# Ranking nanobody variants against a DUF86 domain-containing protein

The target is a DUF86 domain-containing protein from Cyanophyceae: MSLNRDYASVLDIDKAISHIIEYVEGYDRASFFQDSKTQSAVIYQIAIIGEATKRLSQEYRTKYPEIAWSLMAGMRDKLVHDYDNLDLERIWMTVSQAIPDLSNKLKPLLDEINQSWYIPE

The starting nanobody, numbered sequentially and not by an antibody scheme, is: QWQLVESGGGLVQAGGSLRLSCTASGFTERIIGMGWYRQTAGNEREWVALINGAGSTKYADSVKGRFTISRDNAKNTVYLQMNSLKPEDTAVYYCTALTLTRSGELIEYWGQGTPVTVSS

Computed backbone of the complex, before any changes:
Amino acid sequence: MSLNRDYASVLDIDKAISHIIEYVEGYDRASFFQDSKTQSAVIYQIAIIGEATKRLSQEYRTKYPEIAWSLMAGMRDKLVHDYDNLDLERIWMTVSQAIPDLSNKLKPLLDEINQSWYIPE
Amino acid sequence: QWQLVESGGGLVQAGGSLRLSCTASGFTERIIGMGWYRQTAGNEREWVALINGAGSTKYADSVKGRFTISRDNAKNTVYLQMNSLKPEDTAVYYCTALTLTRSGELIEYWGQGTPVTVSS
């Protein structure tokens, strides 16, 4: 599995995280629960995170064991698996707590990518 | 449709200075690095200076201490400040951009080039 493919997946995750943080800026739980448009936008970005995580090689995942890759890969399934309805409480906890935490944990990975580059021949 | 637009070339006396600029636009892929190559008559293109997304720079030995590469992230623009120019610096200078695709491919793009002539 190409290391550059893993880098591309991490960059996709970071972009989706940045979108979520932007979308919920200034929100609290009550305002989030009243805004179905923002809820839908956040769920889409969470799905992107899950799909990008699934593309990571096993080798890359073992390099950063402090990151809960399995939980990230299944993040959308937790939210959609509830056949009754969206679990708005779980979505809010994800965007308000888990996503900022993940953003911080990705910083070393982003640093690695930014320091890695090729010189064209 | 992507573009790399170069400017700042021209004729200058030895010991003089020029500032090249290059603006990238219309790229659908992530640009992970930009830089400059040059080509003298009858020779292959050689790299001159490179800068990545984190701002790390690399210079060819022949230009260290005389050339400085920098970037403006807000404008997706890189600059090459060329000081203490020598006749040996006469070349066509090409802006380059390196992108990374989702599949992990590195793709190199080239501008049309801007000529620099250093007279003795």

Every binding outcome here is a prediction drawn from a modeled interface, so neither structures nor results are measured.

1. What does L98F+E105R do to the starting design? Predicted affinity increases greatly, and this candidate becomes the current lead. The starting nanobody cannot be placed reliably on the target, whereas this one settles with its Phe98, in CDR3, against the target's Pro120. The binder's Arg105 finds no lasting partner. Aromatic rings often sit well against proline, and removing a negative charge may also help, but the edits arrive together and neither can take the credit.

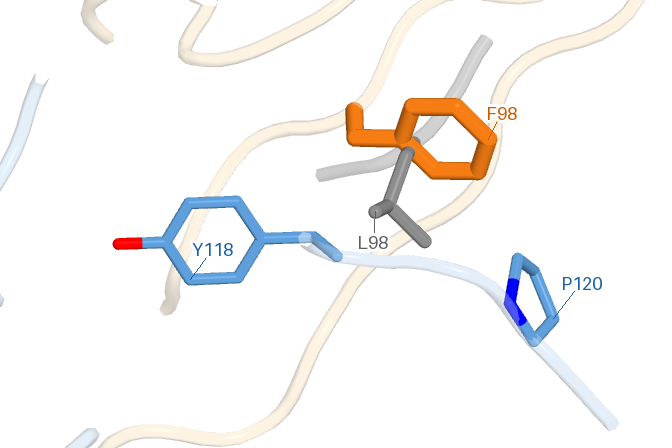
L98F is shown with target Tyr118 and Pro120, with the old side chain in gray, the new one in orange and target residues in blue. The close-ups each come from a single predicted structure, whose polar contacts are dashed; the text follows the consensus of the predictions, so the two can differ.

2. Does T28A in CDR1 make a difference? Predicted affinity is essentially unchanged, so the current lead keeps Thr28. Both threonine and alanine hydrogen-bond to the target's Lys15 through their backbone, which probably explains why trimming the side chain matters so little.

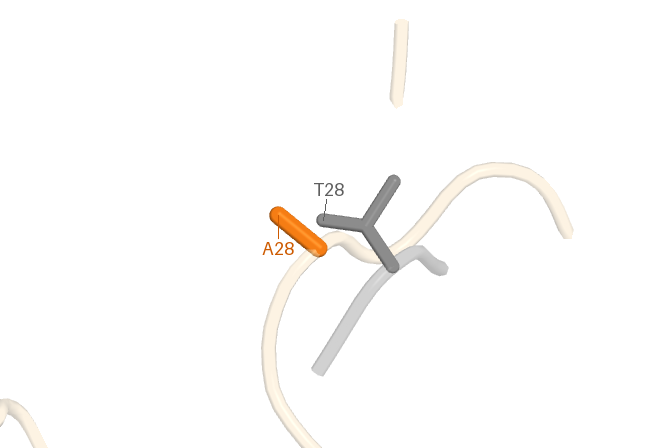
T28A is shown alone, with no target residue near enough to draw.

3. How does the charge reversal E29K fare? The predicted effect is positive, and the edit is carried forward. The binder's Glu29 sits close to the target's Asp12, putting negative charges side by side, while Lys29 forms a salt bridge with that same aspartate. The gain likely comes from turning repulsion into attraction.

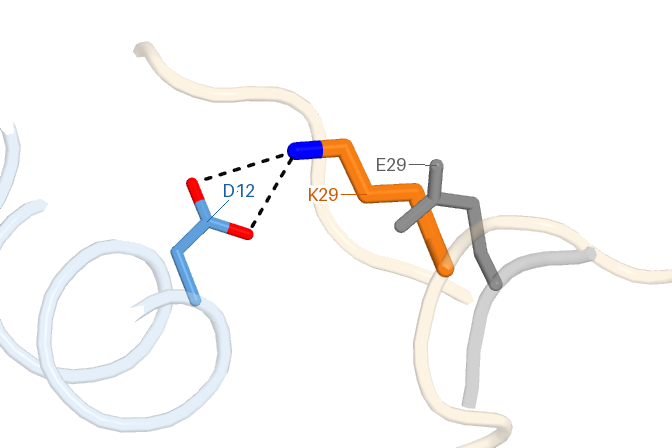
E29K is shown beside target Asp12.

4. What comes of S56N+T57S in CDR2? The predicted effect is neutral, and neither edit is kept. Asn56 rests against the target's Trp117 just as serine does, and binder position 57 only grazes that ring with either residue. Exchanging these small polar side chains appears to offer the tryptophan nothing new.

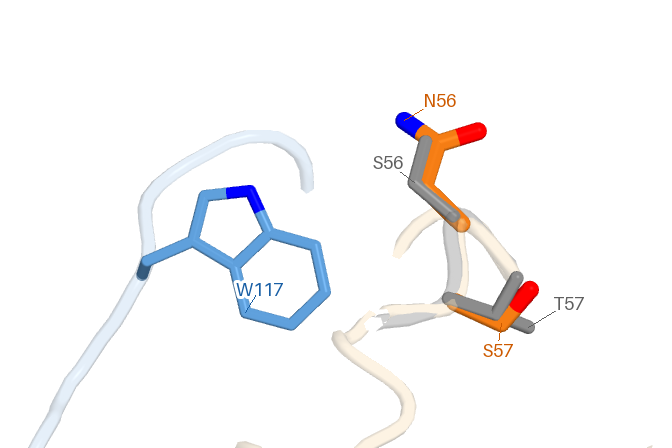
S56N+T57S is shown with target Trp117.

5. What happens with R102D in CDR3? Predicted affinity is much lower, and the current lead stands. The binder's Arg102 forms a salt bridge with target Asp12 and lies against target Arg55 despite their shared charge. Asp102 inverts this arrangement, pairing with Arg55 but bringing a negative charge near Asp12. The binder's Phe98 also shifts from target Pro120 to Ile119. The new salt bridge apparently cannot make up for the lost packing and the repulsion from Asp12.

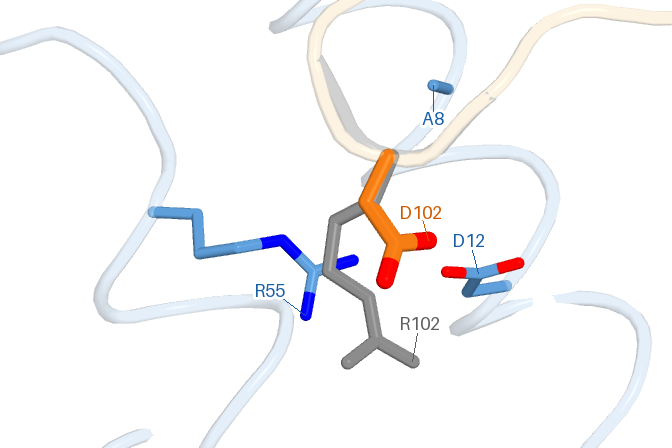
R102D is shown among target Ala8, Asp12 and Arg55.

6. Where does A54S+S103G rank? Its predicted affinity is about level with that of the current lead, which stays in place. Like alanine, Ser54 nestles against target Asn114 and Gln115 and makes a backbone-to-backbone hydrogen bond with Asn114. Binder position 103 only skims target Arg5, whether serine or glycine. The unchanged contacts fit the unchanged result.

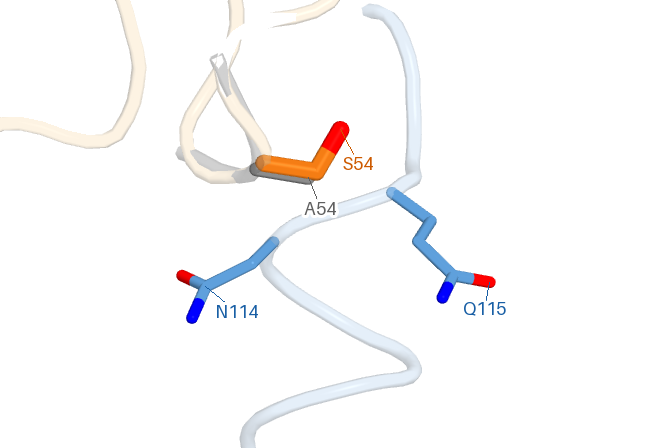
A54S is shown with target Asn114 and Gln115.

7. How does the interface respond to A54H+R102W? Predicted affinity decreases sharply, and both edits are dropped. His54 preserves the backbone hydrogen bond to target Asn114 and the contacts with Asn114 and Gln115. Trp102 still lies against target Arg55, but its neutral ring cannot replace arginine's salt bridge to Asp12. That loss is a plausible cause, although a cost from the bulkier histidine cannot be excluded.

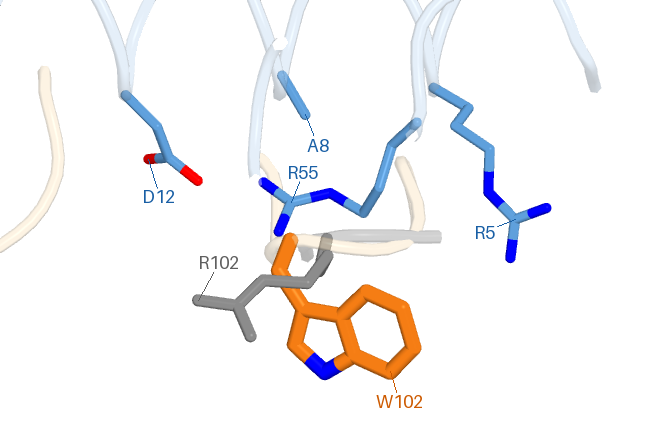
R102W is shown with target Arg5, Ala8, Asp12 and Arg55.

8. What is the effect of K29Y? The predicted effect is negative, so Lys29 stays. Tyrosine gives up the salt bridge to target Asp12 and gains no consistent contact in return. With both glutamate and tyrosine ranking below lysine, this position seems to reward a positive charge, beyond the mere absence of a negative one.

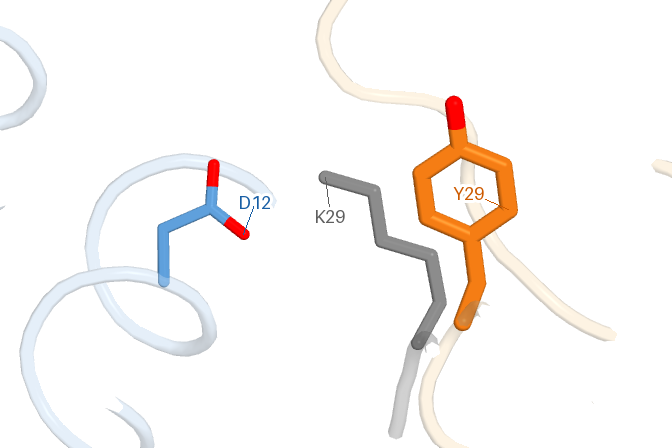
K29Y is shown near target Asp12.

9. Does S103A change the picture? Predicted affinity holds steady, and the current lead keeps its serine. Either side chain makes only glancing contact with target Arg5. Serine, alanine and the earlier glycine all behave alike, suggesting that the choice among small residues matters little here.

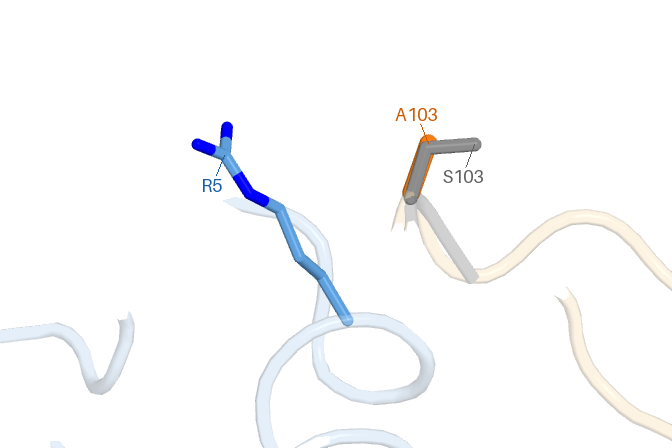
S103A is shown with target Arg5.

10. What follows from I32Y+K58R? The predicted effect is strongly negative, and the candidate is set aside. In the current lead, Ile32 touches target Tyr118 and Lys58 lies along target Trp117. After the edits, the model finds no dependable binding arrangement, leaving no new contacts to interpret. Larger side chains may crowd these aromatic residues, but either edit or both could be responsible.

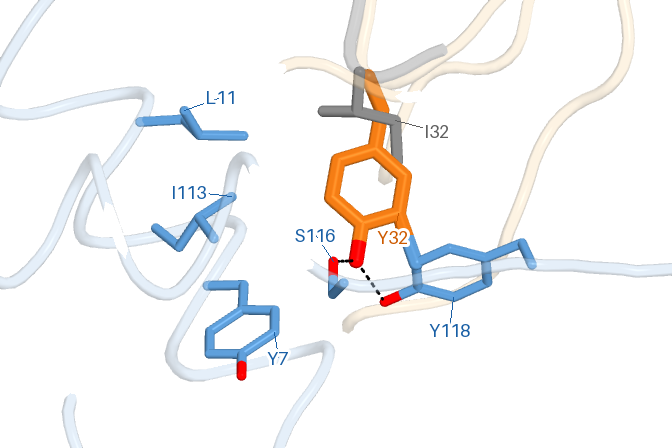
I32Y is shown with target Tyr7, Leu11, Ile113, Ser116 and Tyr118.

11. How does S56L compare with the current lead? Predicted affinity is about the same, and the edit is not adopted. Leucine meets target Trp117 as serine does, and the binder's Asn52 gains a hydrogen bond to the backbone of target Ser116, with no evident benefit. Having accepted serine, asparagine and leucine, position 56 looks tolerant of both polar and hydrophobic side chains.

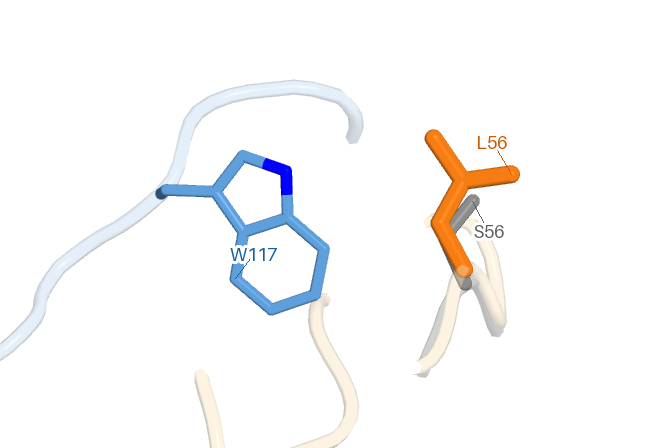
S56L is shown beside target Trp117.

12. What about I51V+N52Y in CDR2? This candidate has far lower predicted affinity and is not carried forward. In the current lead, Ile51 hardly reaches target Trp117, while Asn52 sits against that ring and hydrogen-bonds to the backbone of target Gln115. The edited nanobody has no reliable placement. Tyrosine probably cannot reproduce asparagine's short polar reach, though the valine is not tested separately.

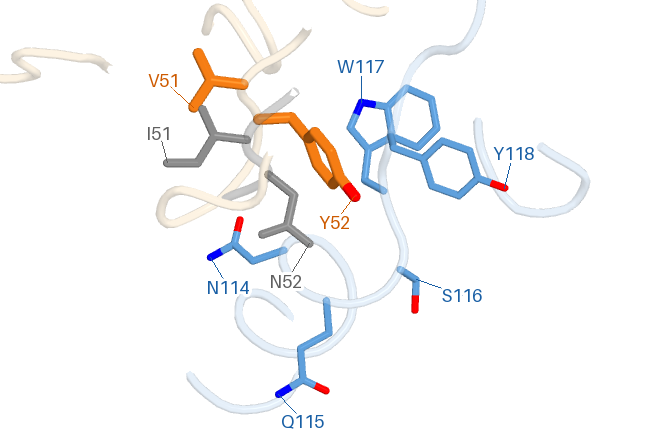
I51V+N52Y is shown with target Asn114, Gln115, Ser116, Trp117 and Tyr118.

13. What does L106V do in CDR3? Predicted affinity increases, making this candidate the current lead. Leu106 contacts target Tyr118, whereas Val106 also meets Ile119 and Pro120. Elsewhere, the binder's Leu100 picks up target Tyr7, and its Leu50 loses touch with Ile119. The shorter, beta-branched valine may let the loop settle closer to this hydrophobic stretch, which would explain how a smaller residue touches more of it.

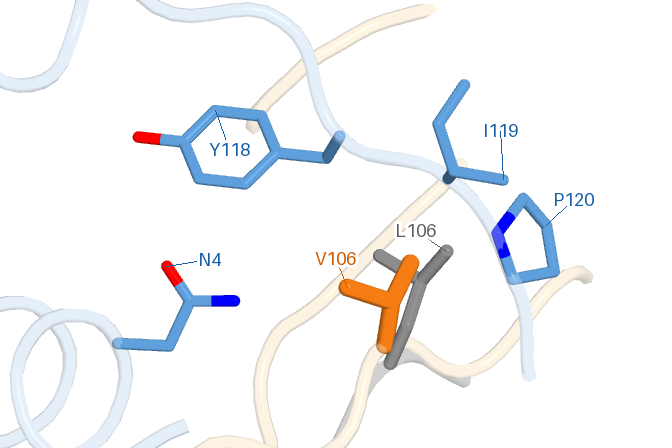
L106V is shown with target Asn4, Tyr118, Ile119 and Pro120.

14. How does F98L+R105K turn out? Predicted affinity is higher, and both edits enter the current lead. Leu98 keeps phenylalanine's contact with target Pro120 and adds Tyr118, while the binder's Leu50 gains contact with Trp117. Arg105, which by this stage has a salt bridge to target Glu121, gives way to a lysine that simply rests against it. Better hydrophobic fit may outweigh the lost bridge, though the edits cannot be separated. The return to leucine does show that a well-defined modeled complex does not require Phe98.

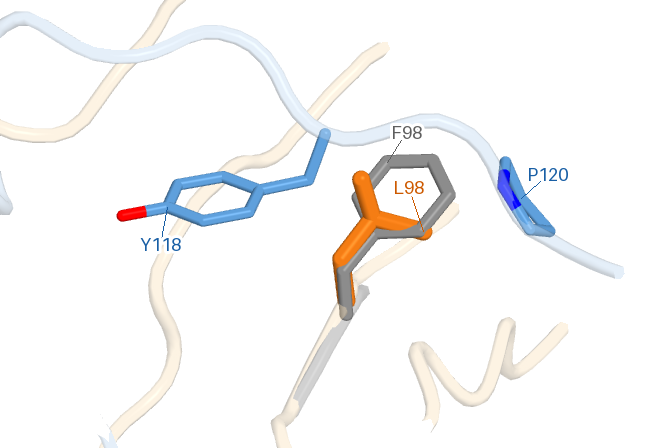
F98L is shown with target Tyr118 and Pro120.

15. Where does G104Q+V106L land? Predicted affinity decreases steeply, so the current lead is retained. Before the edits, Gly104 lightly brushes target Asn4 and Arg5, and Val106 covers Tyr118, Ile119 and Pro120. Afterward, the nanobody's position is uncertain. Restoring leucine undoes a favorable edit, yet earlier leads dock well with Leu106, so glutamine may add a cost of its own by crowding the target helix or restricting the loop's shape.

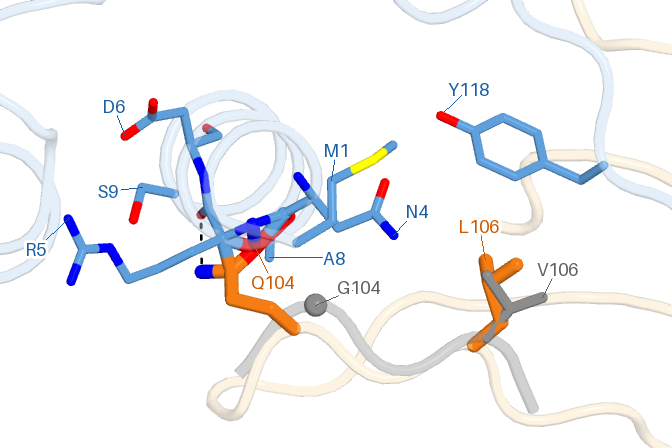
G104Q+V106L is shown with nearby target residues, including Asn4, Arg5, Ala8 and Tyr118.

The best design overall is candidate 14, with a confidently modeled interface and far higher predicted affinity than the start. Its net edits are E29K+E105K+L106V, giving: QWQLVESGGGLVQAGGSLRLSCTASGFTKRIIGMGWYRQTAGNEREWVALINGAGSTKYADSVKGRFTISRDNAKNTVYLQMNSLKPEDTAVYYCTALTLTRSGKVIEYWGQGTPVTVSS

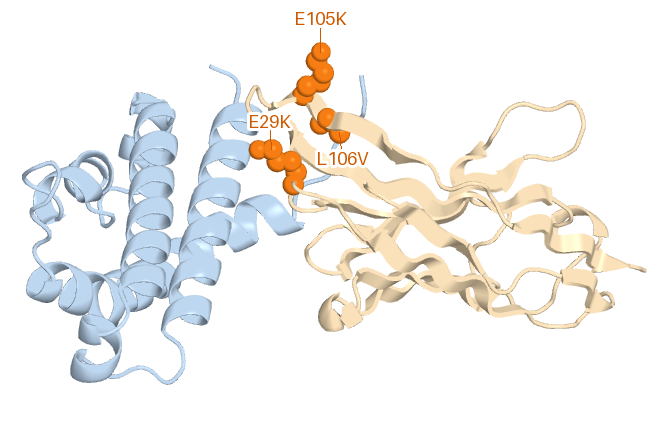
The whole final complex is shown with the target in pale blue, the binder in pale orange and the side chains that differ from the start as orange spheres.

Along the target's helices, the predictions favor positive charge on the binder. Lys29 pairs with target Asp12, and Arg30, which is never varied, pairs with Asp14 and touches Leu11. Arginine is also the preferred residue of those tried at binder position 102. In the final model it lies against target Arg55 and makes a backbone hydrogen bond to it, without the earlier Asp12 salt bridge, so its value may involve shape as well as charge.

Along the target's loop from Trp117 to Pro120, the predictions favor moderately sized aliphatic side chains: the binder's Ile32, Leu50, Leu98, Leu100 and Val106, of which only the valine is supported by an isolated edit. The binder's Lys58, Lys105 and Glu108 add contacts with Trp117, Glu121 and Pro120, respectively. Nearby, its compact Asn52, Gly53 and Ala54 hydrogen-bond to the target backbone at Asn114 and Gln115.

Binder positions 28, 56, 57 and 103 tolerate the substitutions tried. The predictions argue against acidic residues near target Asp12 and against giving up the charge of Lys29. They also suggest avoiding bulky replacements for the binder's Ile32, Asn52 and Gly104, and tryptophan at 102, although those warnings rest on paired edits.